Mutations in a minibinder against a Bacteroidales MmcQ-like protein

Target, the MmcQ-like protein: MDILEVHEYCLSLPFATEDMPFGDDVVTLRVGGKIFAMLNLVDTTRVSLKCDPDYAEKLREHYEAIRPAWHMNKRHWNDVGLAAAVPSPLLRSLIRHSYNCVVRGLPRAFRDTVPPLSESED

Starting minibinder: PPKSFAELIRELYEEAERRFRERLRERGTVSREDEFDHRLLLLIIRALYLHHEYRRRGGRPDDEDEREYLRRR

Modelled complex:
Amino acid sequence: MDILEVHEYCLSLPFATEDMPFGDDVVTLRVGGKIFAMLNLVDTTRVSLKCDPDYAEKLREHYEAIRPAWHMNKRHWNDVGLAAAVPSPLLRSLIRHSYNCVVRGLPRAFRDTVPPLSESED
Amino acid sequence: PPKSFAELIRELYEEAERRFRERLRERGTVSREDEFDHRLLLLIIRALYLHHEYRRRGGRPDDEDEREYLRRR
Repeated sequence: MDILEVHEYCLSLPFATEDMPFGDDVVTLRVGGKIFAMLNLVDTTRVSLKCDPDYAEKLREHYEAIRPAWHMNKRHWNDVGLAAAVPSPLLRSLIRHSYNCVVRGLPRAFRDTVPPLSESED
Repeated sequence: PPKSFAELIRELYEEAERRFRERLRERGTVSREDEFDHRLLLLIIRALYLHHEYRRRGGRPDDEDEREYLRRR
């Protein structure tokens, strides 16, 4: 998947919104007002995704294209390579995993309206 | 009266579309790279609008991950 396909996929998720809080080059994708993905319009080769810390470490061990995020908390965020750097089914599952990580941190009233997405590779 | 930001954004979008159509007319086809570059440009134009709207609404970080990004930047 390239950055344009990732952008479209992120916006297809339930209640997903986008904005530009950082001023010039990063589109943020949100659920419940919280960021689950970030896309850099100047560096179109990666997406930043939230991840369970134990799973993030396993991913980094298996995939050279998955690295600790440059601009975010490195324990909870990965930078994931685009344009076939990882299999597209895996990338879609990681996007859904990030979404679910964020939803788990939302207020209960919000969580009750947003059931977890399947994280199986498709 | 001076152009609104929304009018400027619309004009940028229309200009981008016009230039892409002219390239297609001149060459008879467009490459995958040309198509990607065009769609990325449209996303960048949309991003300008989104940032303007964020600032206009008095956007303030209320997300810890957003605050962390700002600290590291």

All structures and binding effects described here came from calculation, not experiment.

1. The first mutation, p.Arg73Tyr, replaced the binder's last residue, which formed a salt bridge with the target's Asp24. Predicted affinity was essentially unchanged, and the starting design remained the parent sequence. The tyrosine lay against target His71, while binder Arg72 lost its packing there and on target Met72, so gains and losses may have cancelled.

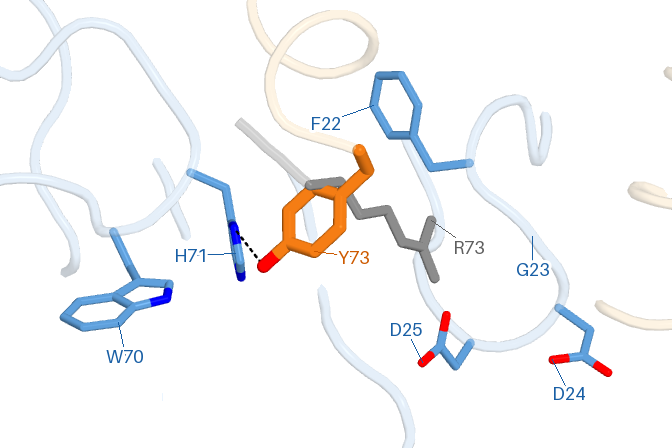
Close-up of p.Arg73Tyr near target Asp24 and His71, with the old side chain gray, the new one orange and target residues blue. Dashes in these pictures mark polar contacts in a single prediction; the discussion ignores those that don't recur across predictions.

2. This mutant combined p.Phe36Asn, p.Asp65Ser and p.Arg73Glu. Phe36 had packed against target Asp2, Ile3 and Leu4; Asp65 had paired with target Lys50, touched Met72 and hydrogen-bonded to Trp77; Arg73 had paired with target Asp24. The calculation disfavored the combination, and it was dropped. No reliable complex emerged. Lost aromatic packing, lost polar bonds or an acid brought near target Asp24 could each have contributed.

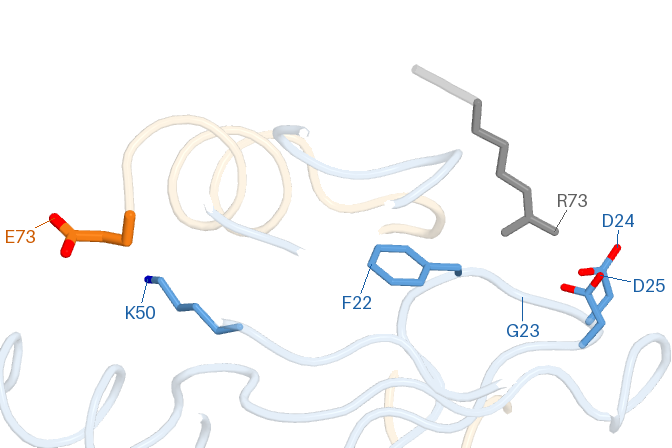
The p.Arg73Glu site, overlaid on the parent's pose, with target Phe22, Asp24 and Asp25.

3. In the binder's second helix, p.Ala47Phe changed a residue resting against target Met20. Predicted affinity was far lower, and the alanine stayed. The mutant could not be placed with confidence, probably because a phenyl ring did not fit where a methyl group already reached the target.

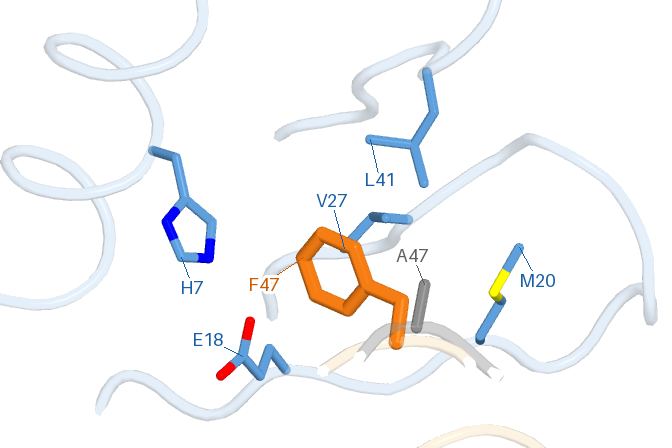
The p.Ala47Phe site with target Met20, Val27 and Leu41.

4. One turn along, p.His51Tyr replaced a histidine that hydrogen-bonded to the backbone of target Met20 and touched Met20 and Gly23. The modelled interaction was about as strong as before, and the parent sequence stood. Tyrosine lost the hydrogen bond but extended the packing to target Asp24, apparently an even trade.

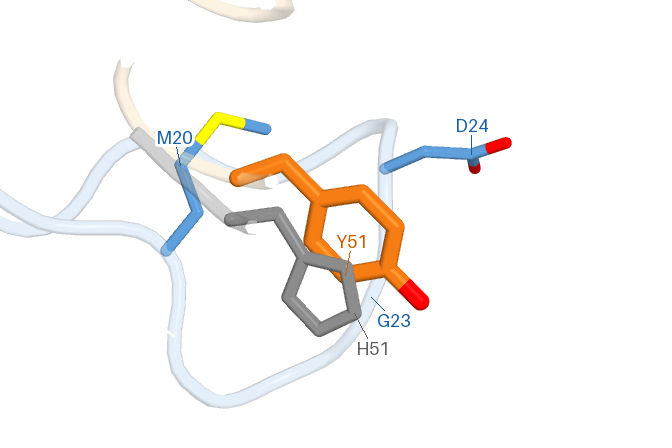
The p.His51Tyr site with target Met20, Gly23 and Asp24.

5. Next came p.Arg46Gly, p.Leu70Thr and p.Arg72Lys. Arg46 had formed a salt bridge with target Glu18, and Leu70 had leaned on target Phe22. Arg72 had contacted target His71 and Met72, close to the like charge of Lys74. The set was predicted to weaken binding and was discarded. With no dependable pose, the cause stayed uncertain, though glycine necessarily removed the salt bridge and threonine offered less nonpolar surface.

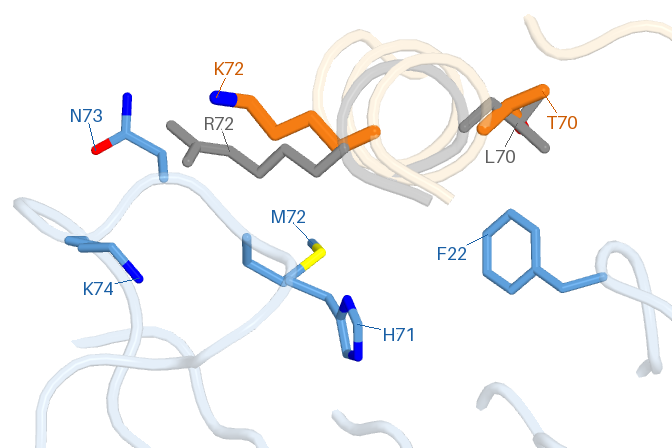
The p.Arg72Lys and p.Leu70Thr sites with target Phe22, His71, Met72 and Lys74.

6. This mutant carried p.Tyr54Trp, p.Glu68Asn and p.Arg72Gln. Tyr54 had covered target Asp19, Met20 and Pro21, Glu68 had only grazed the target's His71 to Asn73 stretch, and Arg72 had lain along target His71 and Met72. The calculation showed no real preference, so none was kept. Trp54 lost target Met20, Asn68 stayed peripheral, and Gln72 touched only target His71. Removing a positive charge near target Lys74 may have offset the lost contacts.

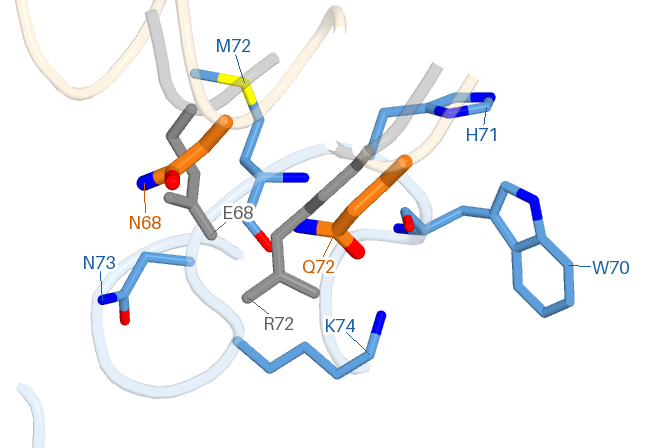
The p.Arg72Gln and p.Glu68Asn sites with target His71, Met72, Asn73 and Lys74.

7. In the loop before the binder's third helix, p.Pro61Tyr changed a residue with no consistent target contact. The modelled interaction got stronger, and this mutant became the parent sequence. Tyr61 packed against target Pro21 and Phe22 and hydrogen-bonded to the Pro21 backbone. A ring with a polar tip seemed to suit this target loop, outweighing lost contacts that included the salt bridge from binder Asp65 to target Lys50.

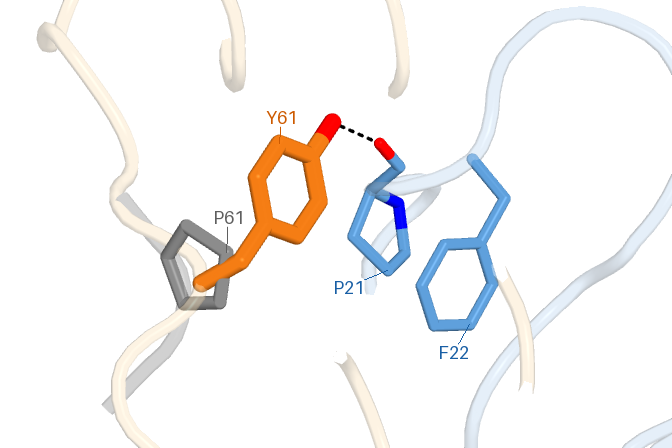
The p.Pro61Tyr site with target Pro21 and Phe22.

8. The third helix received p.Glu68Ile, p.Tyr69Arg and p.Arg72Asn. Glu68 now touched target Met72, Tyr69 sat among target Phe22, Met38, His71 and Met72, and Arg72 contacted target His71. The mutant was expected to reduce affinity sharply and was set aside. The binder shifted: Ile68 reached target Phe22 and Asn72 bonded to target His71, but Arg69 contacted only target Pro21 and Phe22. Replacing a well-surrounded ring with a charge was the likeliest cause, although it was not tested alone.

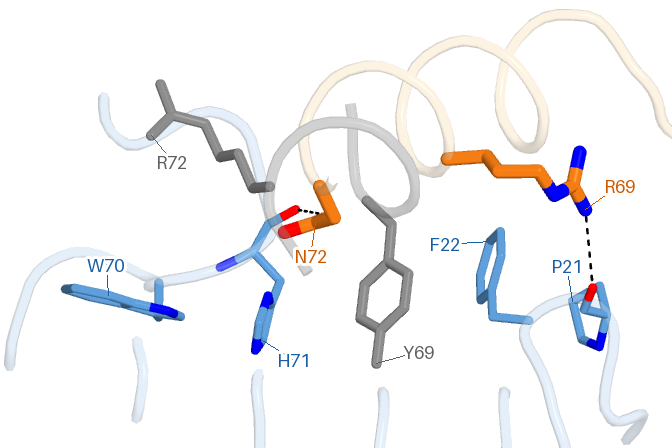
The p.Tyr69Arg and p.Arg72Asn sites, with the parent overlaid on the mutant's pose, near target Pro21, Phe22 and His71.

9. With p.Ala47Gly, the binder gave up the methyl group that met target Met20. Predicted affinity was higher, and the glycine was carried forward. It scarcely reached Met20, and binder His51 also stopped packing there, so added contact did not explain the gain. Taken with the phenylalanine result, this suggested a tight spot where the helix sat best with no side chain.

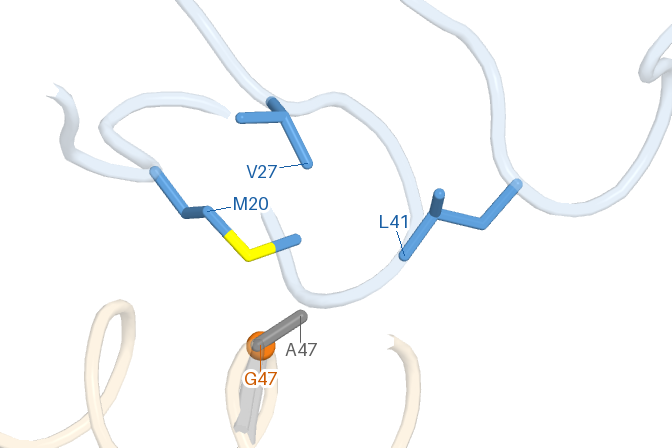
The p.Ala47Gly site with target Met20, Val27 and Leu41.

10. The mutations p.Ile44Lys, p.Arg55Lys and p.Arg72Gln were made together. Ile44 had touched target Leu41, Arg55 had no regular partner, and Arg72 had packed against target His71 and Met72 near Lys74. The calculation favored this mutant, and all three entered the parent sequence. Lys44 still lay on target Leu41, and Lys55 remained free. Gln72 hydrogen-bonded to target His71, the Met72 backbone and Lys74. Turning a repulsion into a hydrogen bond was a plausible reason, but the glutamine was never isolated and had brought no net gain as part of mutant 6.

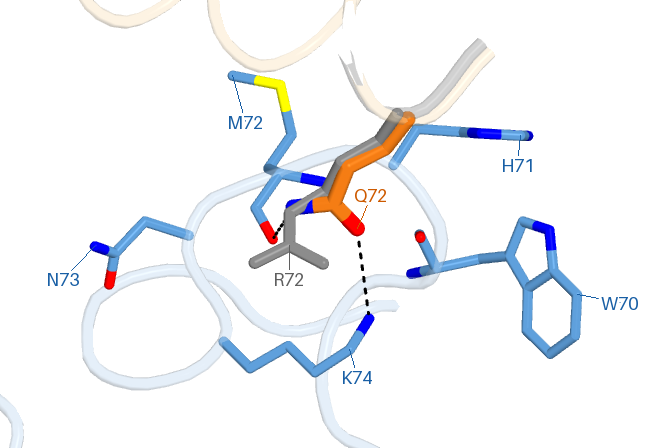
The p.Arg72Gln site with target His71, Met72 and Lys74.

11. Another triple mutant joined p.Glu33Gln, p.Asp62Glu and p.Leu70Tyr. Of the old residues, only Leu70 steadily touched the target, at Phe22. Predicted affinity hardly moved, and the set was not adopted. Gln33 made no contact, and the Glu62 backbone bonded to target Lys34. Tyr70 packed on target Phe22 and bonded to the Pro21 backbone, but binder Tyr61 lost those same partners, suggesting an exchange with no net benefit.

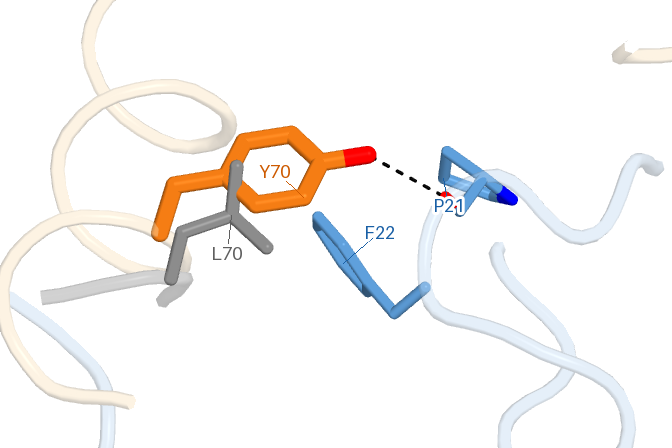
The p.Leu70Tyr site in the triple mutant, with target Pro21 and Phe22.

12. On its own, p.Leu70Tyr again replaced the leucine lying against target Phe22. The modelled interaction was no stronger or weaker, so leucine was retained. Tyr70 once more took over target Pro21 and Phe22, while binder Tyr61 moved to target Arg30 and Gly33. The two tyrosines appeared to compete for one site.

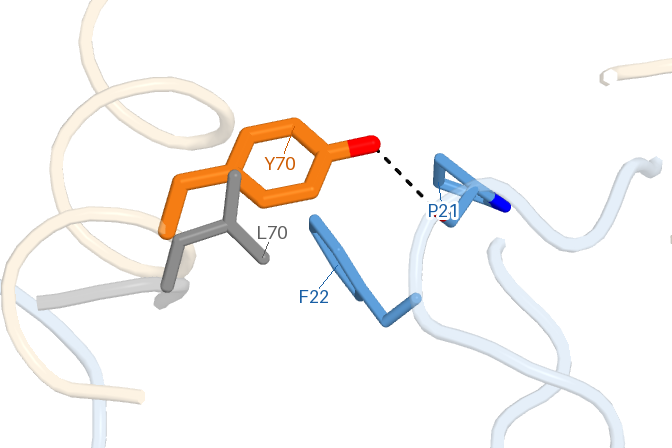
The single p.Leu70Tyr mutation with target Pro21 and Phe22.

13. Also tested alone was p.Asp62Glu, at a loop position with no lasting target contact. It was neutral in the calculation and was not kept. The longer acid found no partner either, and the bond to target Lys34 seen in mutant 11 did not recur.

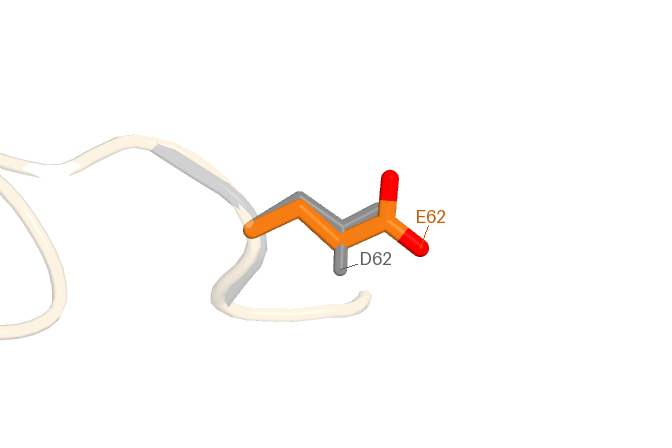
The p.Asp62Glu site, with no target residue near enough to draw.

14. Near the binder's amino terminus, p.Pro2Glu replaced a proline that did not engage the target. Predicted binding stayed level, and the parent sequence was unchanged. The glutamate likewise lay away from the interface, presumably too far for its charge to matter.

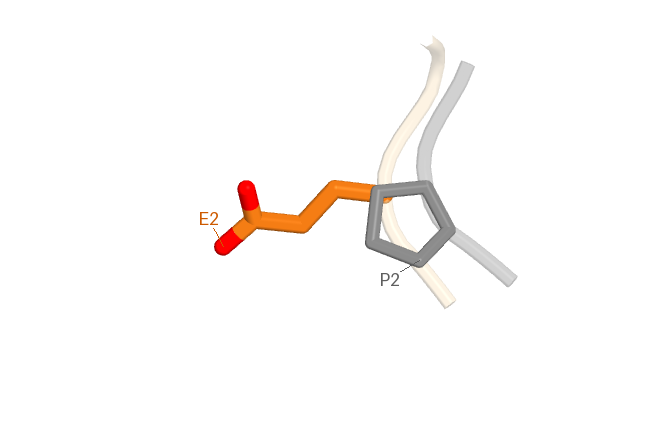
The p.Pro2Glu site, with no target residue within drawing range.

15. The mutation p.Arg73Gln returned to the last residue, which by now packed against target Phe22 and bonded to its backbone. It was expected to leave affinity much the same, and arginine stayed. Glutamine only brushed target Phe22 and His71. As with the earlier tyrosine, this suggested that the terminal arginine's contacts were dispensable.

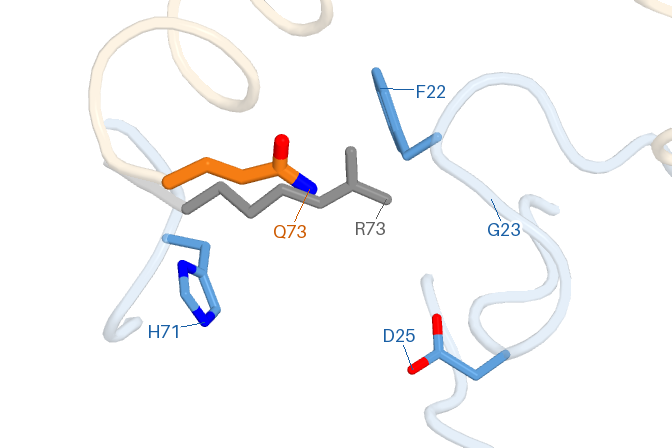
The p.Arg73Gln site with target Phe22 and His71.

16. In the second helix, p.Leu50Thr altered a leucine packed against target Glu18 and Met20. The modelled interaction got weaker, and the mutation was rejected. Threonine touched target Asp19 and Met20 but no longer Glu18. Shorter, more polar and branched at the beta carbon, it probably covered this surface less well and suited the helix less.

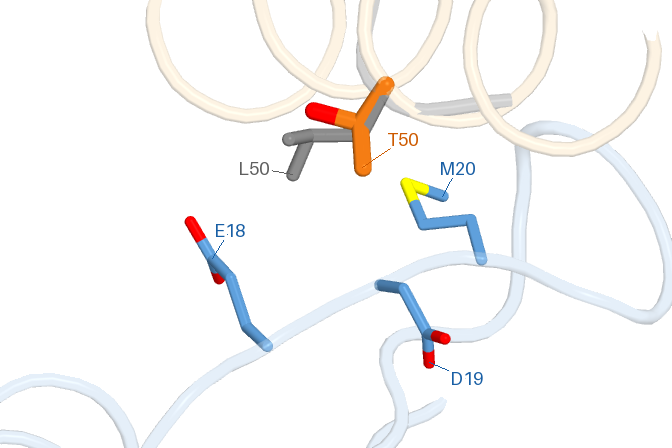
The p.Leu50Thr site with target Glu18, Asp19 and Met20.

17. The same helix took p.Leu40Ala, p.Arg46Lys and p.Leu50Ile. Leu40 had rested on target Thr44, Arg46 had paired with target Glu18, and Leu50 had contacted target Glu18 and Met20. Predicted affinity was much lower, so the parent sequence stood. Ala40 lost target Thr44, Lys46 kept the salt bridge, and Ile50 touched target Glu18 through Met20 while binder Tyr54 lost Met20. Reduced packing at position 40 and another beta-branched residue at 50 were both plausible causes, but could not be separated.

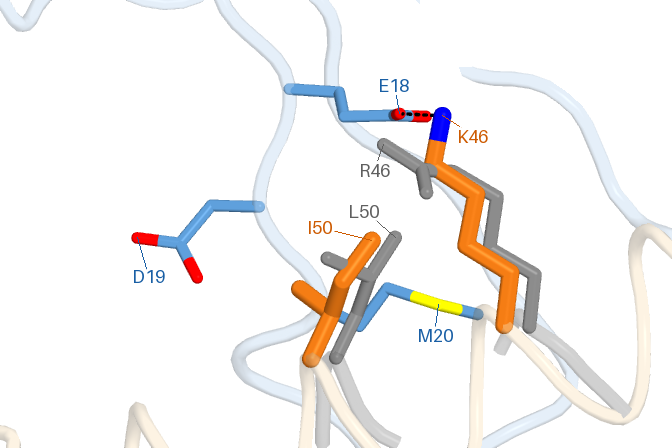
The p.Leu50Ile and p.Arg46Lys sites with target Glu18, Asp19 and Met20.

18. The mutations p.Leu40Met, p.Leu43Asp and p.Leu70Val replaced three leucines, which had contacted target Thr44, target His7 and Leu41, and target Phe22, respectively. The calculation strongly disfavored this mutant, and it went no further. No trustworthy binding mode was found. Placing an aspartate against the nonpolar target Leu41 was the leading suspect, though the other mutations could have contributed.

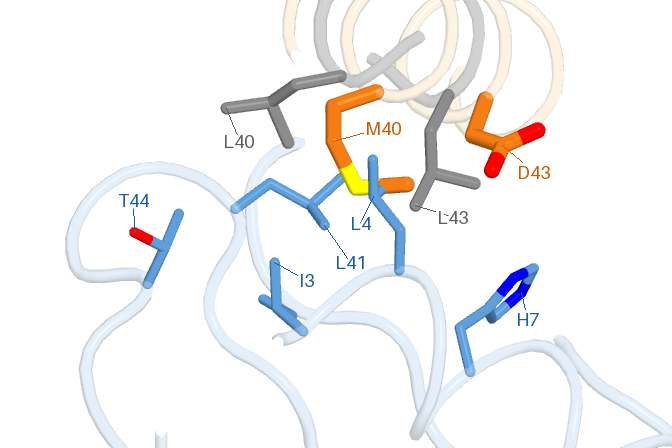
The p.Leu43Asp and p.Leu40Met sites, overlaid on the parent's pose, with target His7, Leu41 and Thr44.

19. In the third helix, p.Glu68Ser shortened a side chain that touched target Met72. Predicted affinity was about equal, and glutamate was retained. Serine merely skimmed target His71 to Asn73, and binder Gln72 lost its hydrogen bond to target Lys74. Neither contact therefore seemed essential.

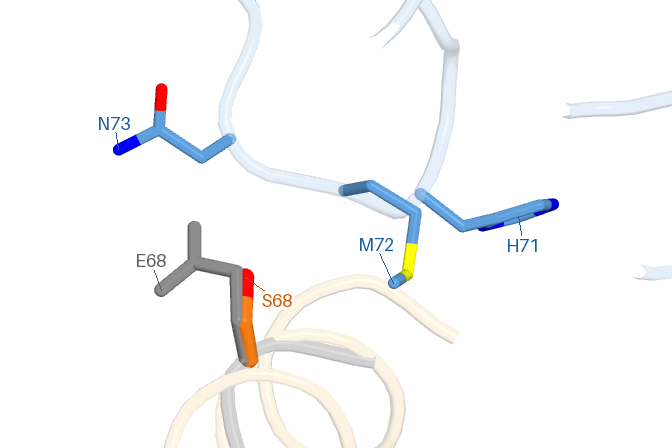
The p.Glu68Ser site with target His71, Met72 and Asn73.

The best design overall was mutant 10, carrying p.Ile44Lys, p.Ala47Gly, p.Arg55Lys, p.Pro61Tyr and p.Arg72Gln. Its interface was modelled with confidence, and its predicted affinity was far higher than that of the starting design.

Final minibinder: PPKSFAELIRELYEEAERRFRERLRERGTVSREDEFDHRLLLLKIRGLYLHHEYKRRGGRYDDEDEREYLRQR

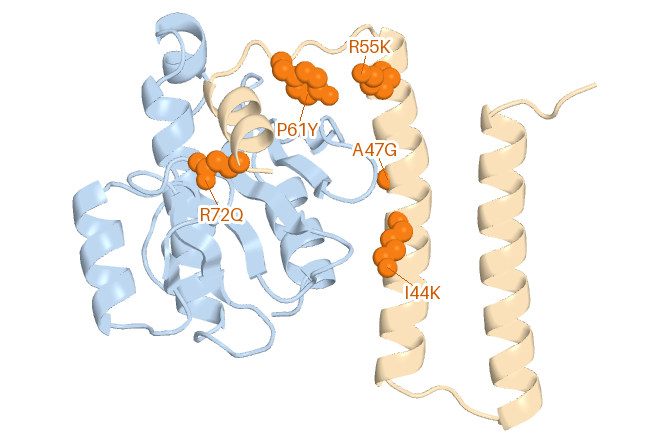
The whole final complex, with the target pale blue, the binder pale orange and side chains that differ from the start as orange spheres.

The predictions favored a binder that gripped the target's Met20 to Phe22 loop from both helices and the loop joining them. The clearest single-mutation evidence supported glycine at binder position 47 and leucine at 50, both beside target Met20, and tyrosine at 61 against target Pro21 and Phe22.

Evidence from combined mutations was less direct. It favored keeping nonpolar Phe36, Leu40 and Leu43 against target Ile3, Leu4, His7, Leu41 and Thr44, a positive residue at 46 for target Glu18, and Asp65 bonded to target Trp77. It also supported aromatic Tyr69 between target Phe22 and Met72, and possibly neutral, polar Gln72 near target His71 and Lys74.

The calculations argued against bulk at binder position 47 and, more tentatively, against beta-branching at 50 or charge at 43 and 69. A second tyrosine at 70, competing for target Pro21, added nothing, and the single mutations tried at binder positions 2, 51, 62, 68 and 73 made little predicted difference.